Substitutions in a minibinder against a GIY-YIG nuclease family protein

Target, a GIY-YIG nuclease family protein from Actinomycetes, or possibly one domain of it: MTPRLLRLRPWLIRALIPTDHIGTYLLYNGDGDLTYVGRSDTDIRRRLIRHSIDRQAEYFTYDIHHSVTSAFDVECALFHLHAGVLSNRLHPDKPDFHQAICIFCSIPQRRSKHS

Starting binder, a helical protein of 91 residues: MKATKEQKELFKRVEKNGGISGFYERAKEAGIELSPLELFLIINDDDEISDAMDKVYDILENGEDDEDSEELEAALEEFLRLVRKAVKELQ

Structure prediction before any mutation:
Amino acid sequence: MTPRLLRLRPWLIRALIPTDHIGTYLLYNGDGDLTYVGRSDTDIRRRLIRHSIDRQAEYFTYDIHHSVTSAFDVECALFHLHAGVLSNRLHPDKPDFHQAICIFCSIPQRRSKHS
Amino acid sequence: MKATKEQKELFKRVEKNGGISGFYERAKEAGIELSPLELFLIINDDDEISDAMDKVYDILENGEDDEDSEELEAALEEFLRLVRKAVKELQ
């Protein structure tokens, strides 16, 4: 079914999302089109509020994760699944102090999208 | 004021976290007649009101450990003024 999009507004972010939680999120433009995927290893609430203040999207969805590895895996999956439509310039960053590997990059691929 | 199924579901998620309950209690103390759901709908639909709410949150989250704050009370009074105005316009 279609995702239930949330207005990317600080009050709503604060009302739904506790501080100091790991999470992944998707950002959508005013037409409801997915444009960005992201993750926070520390505080998804602050990350989303920053996106709202910077006016980077009109809507969002999110998920709370209980480990940085889980969040990284999901971020990577979403990034590769939607690569044709995302505005992300760079592949998701590995979590600090973890030996995490994006399993979707294990397939030999050149890093030549813009260079 | 009518709420869609989707709006009611979102309100329940907000309510579960206690998200607007403090603002509702202050509105009730100020004599503003509305339900918690109605307050949620007004905030969700009105950017000026939600901006005023965000200012109260910013003071609470980023302020020093100062137990009496004229800034906090002024911000809350502005929120309440806007809510009262919105309720009046619906009548």
């Amino acid at each position: 079914m279609t995702p239930r999009l949330l207005r990317l507004r600080p009050w709503l972010i604060r009302a739904l999302i506790p501080t100091d939680h790991i999470g992944t999120y998707l950002l959508y433009n005013g037409d409801g089109d997915l444009t960005y995927v992201g993750r926070s290893d520390t505080d998804i609430r602050r990350r989303l509020i920053r996106h709202s203040i910077d006016r980077q999207a009109e809507y969002f969805t999110y998920d709370i994760h209980h480990s940085v590895t889980s969040a990284f895996d999901v971020e990577c999956a979403l990034f590769h699944l939607h690569a044709g439509v995302l505005s992300n310039r760079l592949h998701p960053d590995k979590p600090d102090f973890h030996q995490a590997i994006c399993i979707f990059c294990s397939i030999p691929q050149r890093r030549s999208k813009h260079s | 004021m009518k709420a869609t199924k989707e709006q009611k579901e979102l309100f329940k998620r907000v309510e579960k976290n206690g998200g607007i309950s403090g603002f509702y209690e202050r509105a009730k103390e100020a004599g503003i007649e509305l339900s918690p759901l109605e307050l949620f709908l007004i905030i969700n639909d009105d950017d000026e009101i939600s901006d005023a709410m965000d200012k109260v949150y910013d003071i609470l989250e980023n302020g020093e450990d100062d137990e009496d704050s004229e800034e906090l009370e002024a911000a809350l009074e502005e929120f309440l003024r806007l809510v009262r105005k919105a309720v009046k316009e619906l009548q």

The site on the target has a helical stretch containing Pro10, Trp11, Leu12, Arg14, Ala15 and Leu16. Around it lie Arg4, Leu6, Arg7, Arg9 and Arg55 in loops, and Glu58 and Tyr62 in strands. The starting binder lays helix 1 against Leu6, Ala15 and Leu16, surrounds Trp11 mainly with helices 3 and 4, and meets several arginines with acidic side chains.

All structures and binding changes here are computed predictions, not observations. Each mutant is made from, and compared with, the template, meaning the best design so far. Substitutions always refer to the binder.

Mutant 1. What does p.Gly19Ile do to affinity for the target?

Prediction: It raises affinity. Gly19, in the loop after helix 1, has no side chain and only grazes the target's Ala15. Isoleucine reaches the target's Trp11, and covering more of that large ring with a nonpolar group probably explains the gain. This mutant becomes the template.

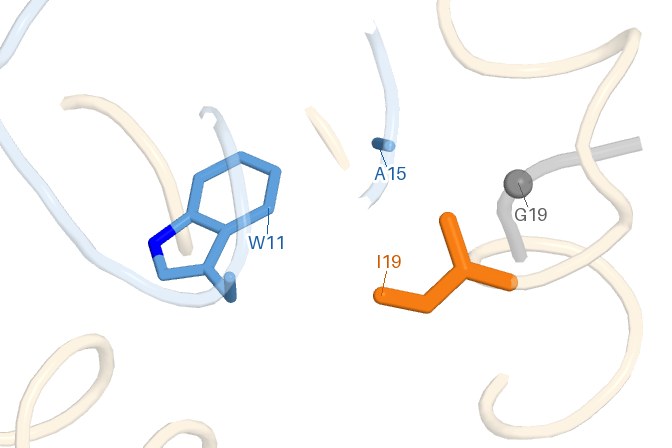
Close-up of p.Gly19Ile near Trp11 and Ala15, with the old residue in gray, the new one in orange and the target's residues in blue. The close-ups each come from a single predicted structure, whose polar contacts are dashed; some don't hold up in repeat predictions, and the text doesn't count them.

Mutant 2. Is p.Met53Gln together with p.Tyr57Phe favourable or unfavourable for binding?

Prediction: Strongly unfavourable. In the template, both helix 4 residues rest on the target's Trp11, and Tyr57 also meets its Arg14. The mutant has no reliable bound arrangement, so its contacts cannot be read. A polar amide may be a poor replacement for methionine against the ring, but the loss of the tyrosine hydroxyl could also matter. The template stays.

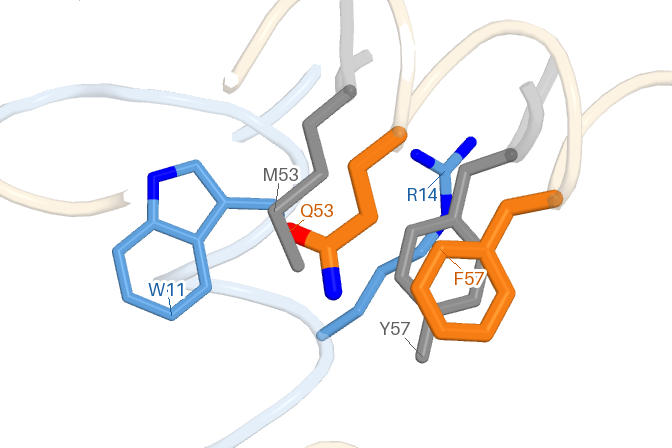
The substitutions p.Met53Gln and p.Tyr57Phe, with the target's Trp11 and Arg14.

Mutant 3. In which direction does p.Asn17Leu shift affinity?

Prediction: Downward; affinity likely drops. At the end of helix 1, leucine touches the target's Ala15 just as asparagine does. Nearby, however, the binder's Ile19 leaves Trp11 for Ala15. The bulkier, nonpolar side chain may disturb the loop that positions Ile19. The substitution is dropped.

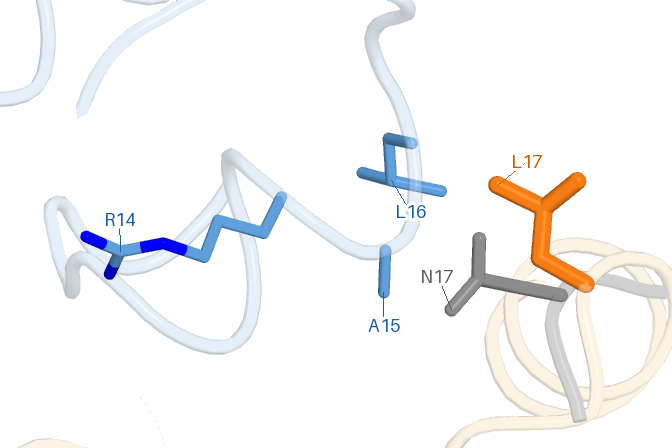
The substitution p.Asn17Leu beside the target's Arg14, Ala15 and Leu16.

Mutant 4. Does p.Tyr57Leu with p.Leu76Tyr strengthen the binder's hold on the target?

Prediction: Yes, it strengthens binding. Leu57 keeps the contact with the target's Trp11 while giving up the one with Arg14, and the binder's Val14 loses touch with Leu16. Position 76, in helix 5, has no lasting contact with the target as either residue. Leucine may fit beside Trp11 better than a ring does, or Tyr76 may act through the fold; the pair cannot be separated. Both enter the template.

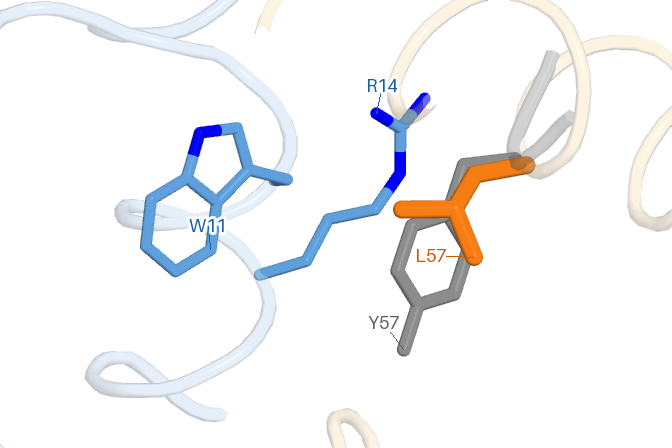
The substitution p.Tyr57Leu, with the target's Trp11 and Arg14.

Mutant 5. Does p.Asn44Phe strengthen binding to the target?

Prediction: No, binding gets weaker. Asn44, in helix 3, lies against the target's Trp11 and has a hydrogen bond to Arg7 involving the backbone. Phenylalanine touches both residues but lacks that bond, suggesting that added nonpolar surface does not repay the lost polar link. Asn44 stays.

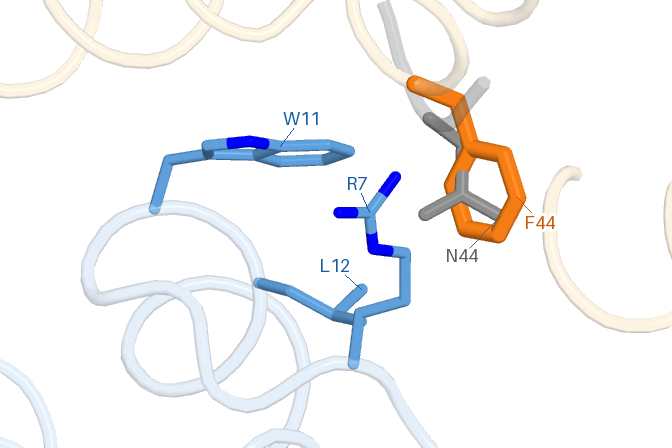
The substitution p.Asn44Phe among the target's Arg7, Trp11 and Leu12.

Mutant 6. What do p.Ser50Glu and p.Met53Phe together do to affinity?

Prediction: They reduce it. In helix 4, Glu50 keeps serine's hydrogen bond to the target's Trp11 and adds salt bridges to Arg7 and Arg9, while Phe53 still meets Trp11. But the binder's Asp47 loses its bridges to those same arginines, and Ile19 comes off Trp11. Despite other new contacts, including a bridge from the binder's Asp58 to Arg14, the larger side chains seem to displace useful interactions. Neither is kept.

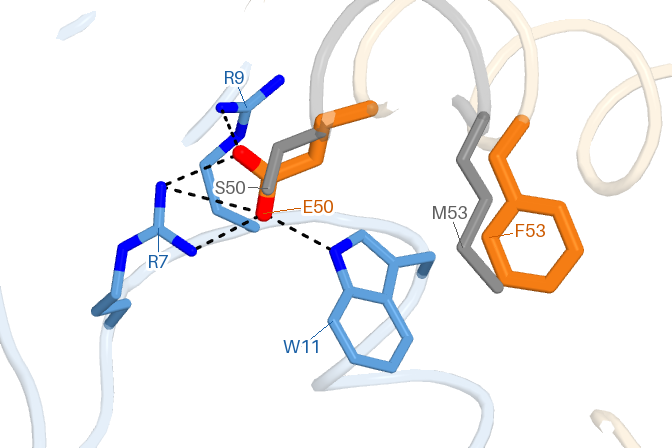
The substitutions p.Ser50Glu and p.Met53Phe, with the target's Arg7, Arg9 and Trp11.

Mutant 7. State whether p.Leu10Glu with p.Asp51Tyr is favourable or unfavourable for binding.

Prediction: Very unfavourable. The template's Leu10, in helix 1, sits against the target's Leu6 and Leu16, and its Asp51, in helix 4, forms a salt bridge with Arg9. No dependable complex emerges for the mutant. It puts a charge at a greasy patch and removes one beside an arginine, and either could be costly. The template is unchanged.

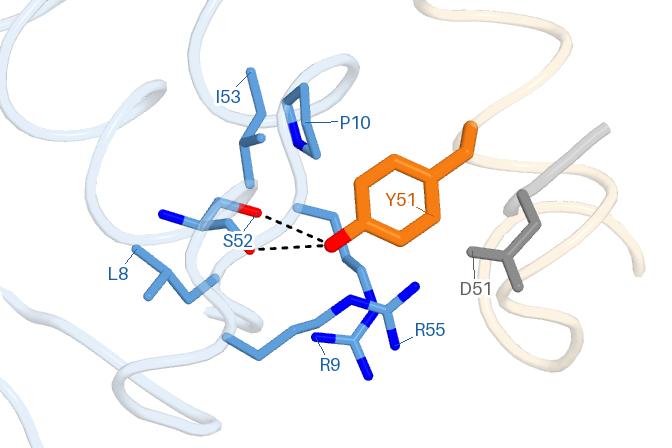
The substitution p.Asp51Tyr, with target residues including Arg9, Pro10 and Arg55.

Mutant 8. Which way does p.Asp51Pro shift affinity?

Prediction: Downward; affinity likely falls. The salt bridge to the target's Arg9 disappears, and proline makes no stable contact in its place. The binder's Ile19 and Asp54 also stop packing on Trp11, although Leu57 and Asp58 pick up Arg14. Beyond removing the charge, proline may distort helix 4, since it cannot donate a backbone hydrogen bond. Asp51 stays.

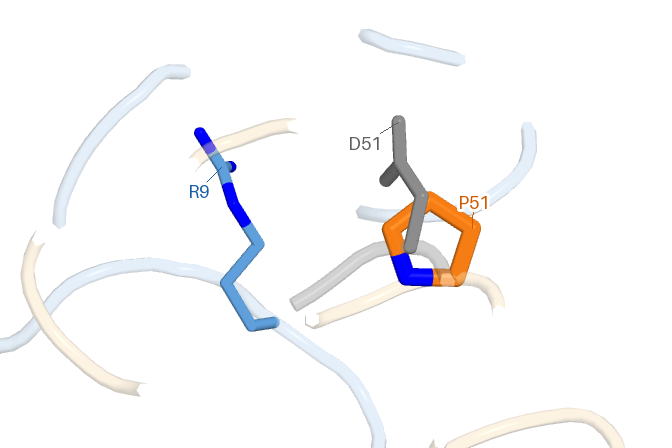
The substitution p.Asp51Pro near the target's Arg9.

Mutant 9. Does p.Arg13Val strengthen the binder's hold on the target?

Prediction: No, binding stays roughly where it was. Arg13, in helix 1, leans on the target's Leu16 and hydrogen bonds to Tyr62. Valine preserves only the Leu16 contact, so the hydrogen bond appears to contribute little. The template keeps Arg13.

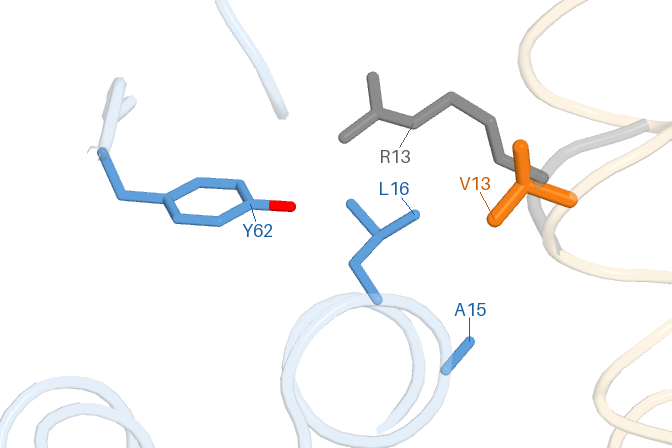
The substitution p.Arg13Val, with the target's Ala15, Leu16 and Tyr62.

Mutant 10. Does p.Asp51Phe with p.Asp54Glu strengthen binding?

Prediction: No, binding gets weaker. Glu54, in helix 4, reproduces aspartate's packing on the target's Pro10 and Trp11 and its hydrogen bond to the Trp11 backbone. Phe51 gives up the Arg9 salt bridge and finds no steady partner. The binder's Asp47 also loses Arg7 and Asn17 its bond to Ala15, while Asp58 gains Arg14. The missing charge at 51 is a plausible cause, as in mutant 8, but Glu54 may contribute. Both are dropped.

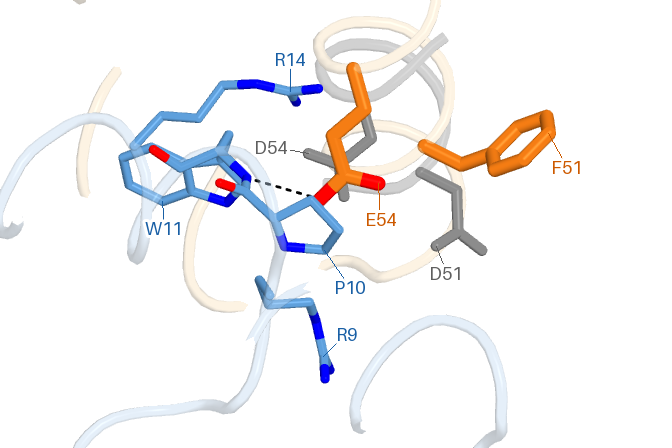
The substitutions p.Asp51Phe and p.Asp54Glu beside the target's Arg9, Pro10, Trp11 and Arg14.

Mutant 11. What happens to affinity with p.Val14Pro and p.Ile43Phe?

Prediction: It is reduced. Val14, in helix 1, touches the target's Ala15, whereas proline has no consistent contact. Phe43, in helix 3, meets Trp11 as isoleucine does. The binder settles in a shifted position, with Leu10 trading the target's Leu6 for Ala15 and Arg13 leaving Leu16. A proline-strained helix or a crowding ring could each cause this. The template stays.

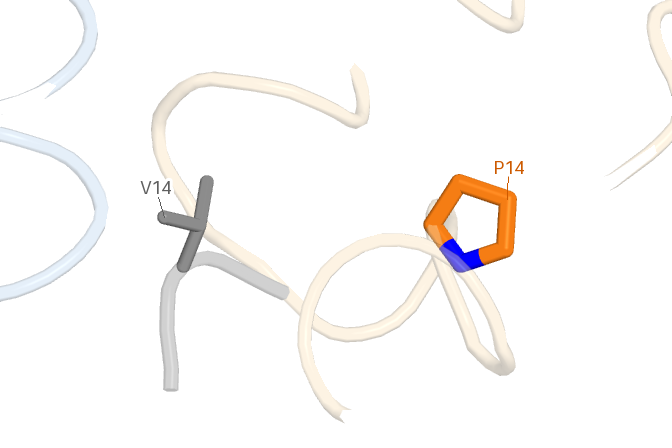
The substitution p.Val14Pro, with the old binder laid onto the new pose and no target residue near enough to draw.

Mutant 12. Is p.Asp45Phe favourable or unfavourable for binding?

Prediction: Unfavourable. Asp45, in helix 3, only brushes the target's Arg7, and phenylalanine makes no lasting contact. Among small rearrangements elsewhere, the binder's Ile19 slips off Trp11. Losing a negative charge near the arginines may matter, but the local contacts do not settle the cause. Asp45 stays.

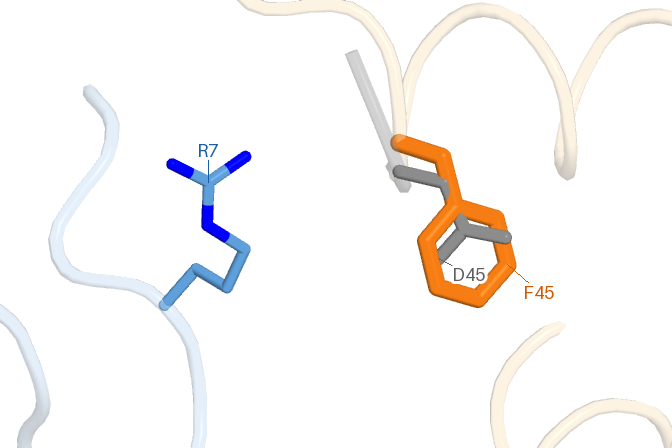
The substitution p.Asp45Phe near the target's Arg7.

Mutant 13. Predict the direction in which p.Glu6Leu shifts affinity.

Prediction: Neither direction; affinity is likely about the same. Glu6, in helix 1, lies along the target's Arg4 without forming a salt bridge, and leucine does likewise. The charge therefore seems dispensable here. The substitution is not carried forward.

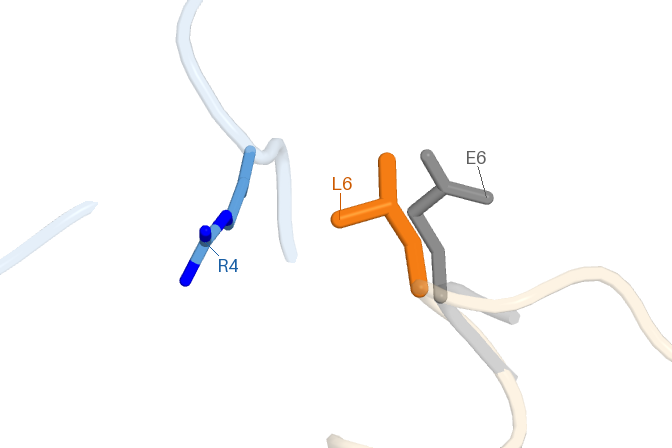
The substitution p.Glu6Leu beside the target's Arg4.

Mutant 14. Does p.Leu10Tyr with p.Ile43Leu tighten the binder's hold on the target?

Prediction: No, binding gets much weaker. Leu43 still meets the target's Trp11, but Tyr10 touches only Leu6, where leucine spans Leu6 and Leu16. Helix 1 also loses the contacts of Glu6 with Arg4 and Val14 with Ala15, and Asn17's hydrogen bond, though Ile19 and Ile20 gain contacts. Tyrosine may be too large to let this helix lie flush, but a cost from Leu43 cannot be excluded. Neither is kept.

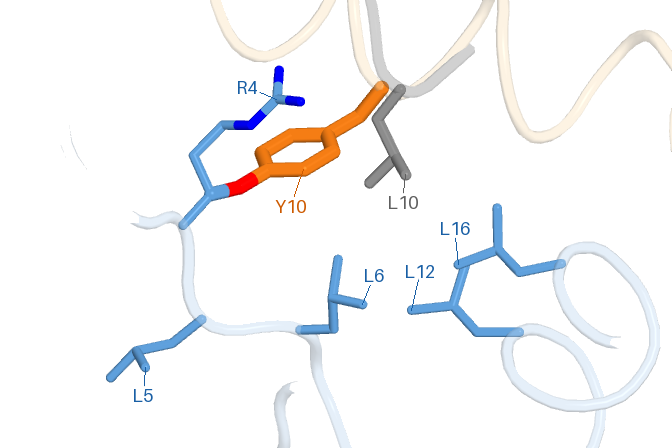
The substitution p.Leu10Tyr, with target residues including Leu6, Leu12 and Leu16.

Mutant 15. Does p.Leu10Pro strengthen binding to the target?

Prediction: No, binding gets far weaker. Proline scarcely reaches the target's Leu6 and Leu16, and the binder's Ile19 loses Trp11. This lone substitution shows that position 10 is sensitive in the model, probably because leucine both fills the nonpolar patch and supports the helix. Leu10 stays.

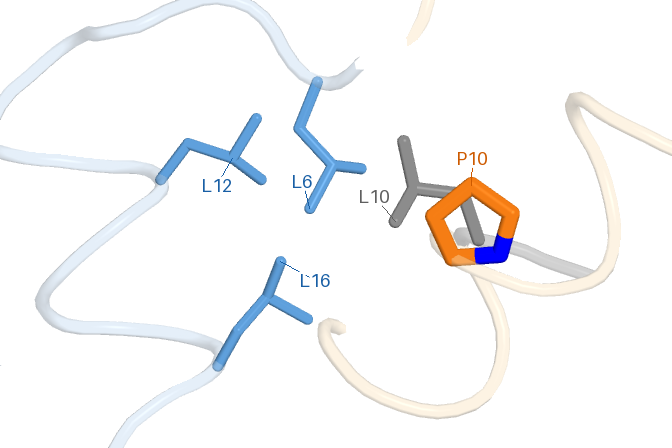
The substitution p.Leu10Pro among the target's Leu6, Leu12 and Leu16.

Mutant 16. What do p.Arg13Lys and p.Glu61Ile do to affinity?

Prediction: They leave it about the same. Lys13 retains the target's Leu16 without the hydrogen bond to Tyr62, echoing mutant 9. Ile61, in helix 4, still touches Arg14 but cannot make glutamate's salt bridges to Arg14 and Arg45. Those bridges seem to add little, perhaps because water competes for the charges. The template is unchanged.

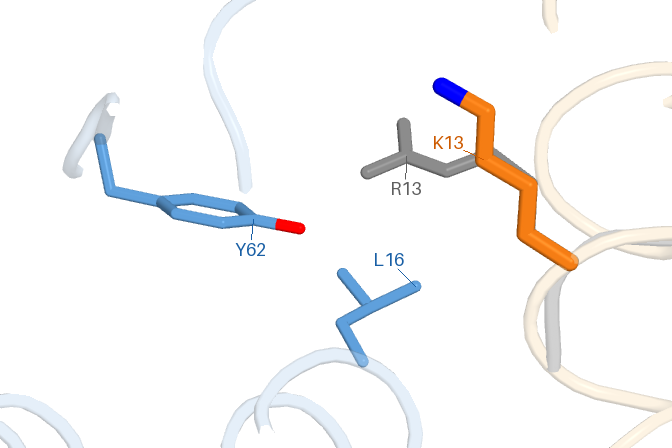
The substitution p.Arg13Lys, with the target's Leu16 and Tyr62.

Mutant 17. State whether p.Met53Phe with p.Leu57Phe is favourable or unfavourable for binding.

Prediction: Unfavourable. Both rings contact the target's Trp11, as methionine and leucine do. The binder's Val14 regains Leu16, but Ile19 is parted from Trp11, as in mutant 6, which also carries Phe53. Rigid aromatic groups may crowd this space, though neither substitution is tested alone. Met53 and Leu57 stay.

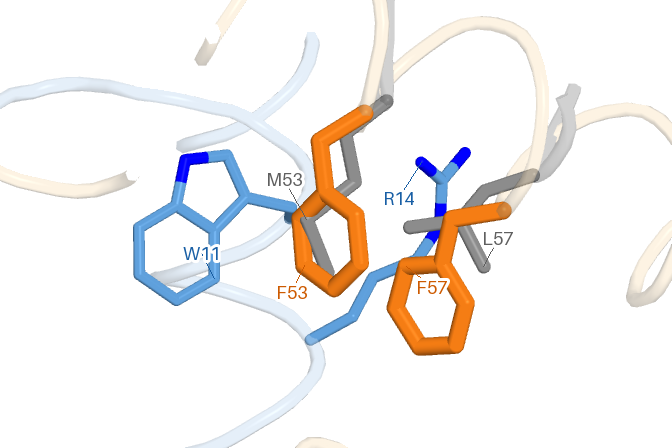
The substitutions p.Met53Phe and p.Leu57Phe, with the target's Trp11 and Arg14.

Mutant 18. In which direction does p.Asn17Phe with p.Tyr76Leu shift affinity?

Prediction: Steeply downward. Phe17 touches the target's Ala15 and Leu16 but lacks the hydrogen bond that Asn17 makes to the Ala15 backbone in this template. The binder's Ile19 and Ser50 both lose Trp11, although Val14 gains it. Bulk at 17 may again unsettle the loop. Position 76 stays clear of the target, but undoing that part of mutant 4 could also matter. The template stays.

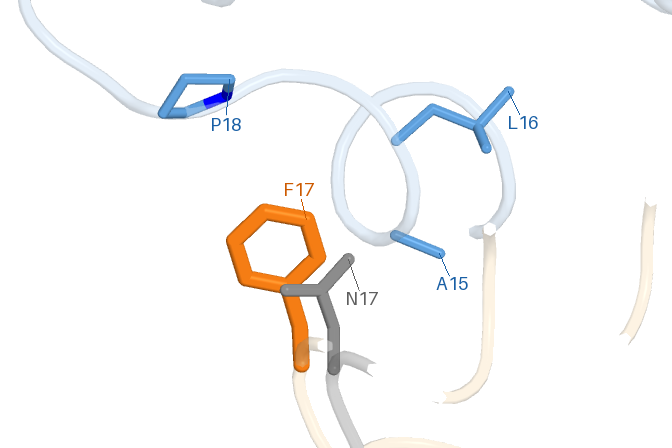
The substitution p.Asn17Phe beside the target's Ala15, Leu16 and Pro18.

Mutant 19. Does p.Asn17Ser with p.Ser21Asp strengthen the binder's hold on the target?

Prediction: Yes, it strengthens binding. Ser17 touches the target's Ala15 without asparagine's hydrogen bond, so that bond is apparently not essential. The binder's Val14 now reaches Trp11 and Ile19 adds Arg14, while Glu61 stops packing on Arg14. A smaller residue at 17 may let this corner sit closer. Position 21, in helix 2, has no steady target contact before or after, yet its new charge could help indirectly, so the credit belongs to the pair. Both are kept.

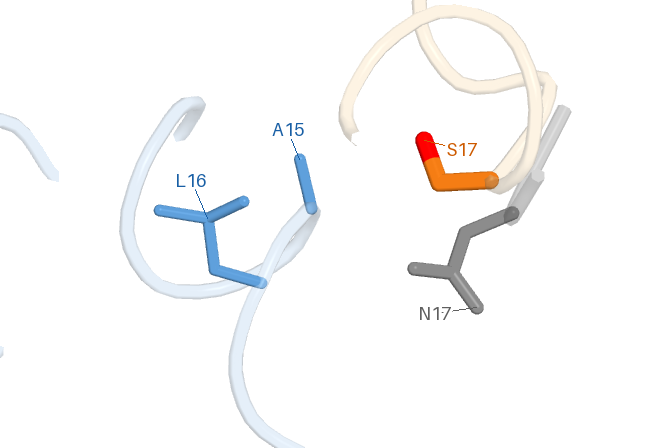
The substitution p.Asn17Ser beside the target's Ala15 and Leu16.

Mutant 19 is the best design overall, carrying p.Asn17Ser, p.Gly19Ile, p.Ser21Asp, p.Tyr57Leu and p.Leu76Tyr. It is predicted to bind far better than the starting binder, and its interface is modelled with confidence.

Final binder: MKATKEQKELFKRVEKSGIIDGFYERAKEAGIELSPLELFLIINDDDEISDAMDKVLDILENGEDDEDSEELEAAYEEFLRLVRKAVKELQ

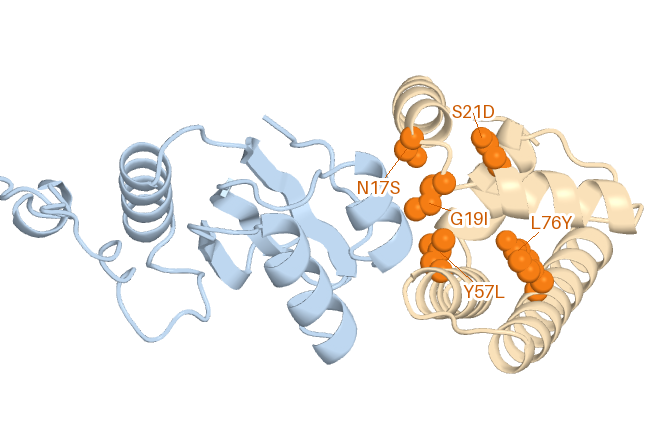
The whole final complex, with the target in pale blue, the binder in pale orange and the side chains that differ from the start as orange spheres.

Above all, the predictions favour enclosing the target's Trp11. The binder's Val14, Ile19, Phe40, Ile43, Met53 and Leu57 supply nonpolar surface, while Asn44, Ser50 and Asp54 combine packing with hydrogen bonds at Arg7 and Trp11. Ile19 is the only gain traced to a single substitution, and its contact with Trp11 disappears in many of the weaker mutants. Extra bulk is not rewarded: every mutant with phenylalanine at 43, 44, 53 or 57 is predicted to bind less well, although only 44 is tested alone.

Along helix 1, the predictions favour leucine at 10, against the target's Leu6 and Leu16, and a small polar residue at 17, beside Ala15. They also favour keeping acidic residues near the arginine-bearing loops, including Asp45 and Asp51; in the final model, Asp47 pairs with the target's Arg9 and Asp51 with its Arg55. Positions 6, 13 and 61 look tolerant of the changes tried. The choices to avoid, on these predictions, are proline in the contacting helices, large nonpolar residues at 17, and new contacts that come at the expense of the existing fit around Trp11.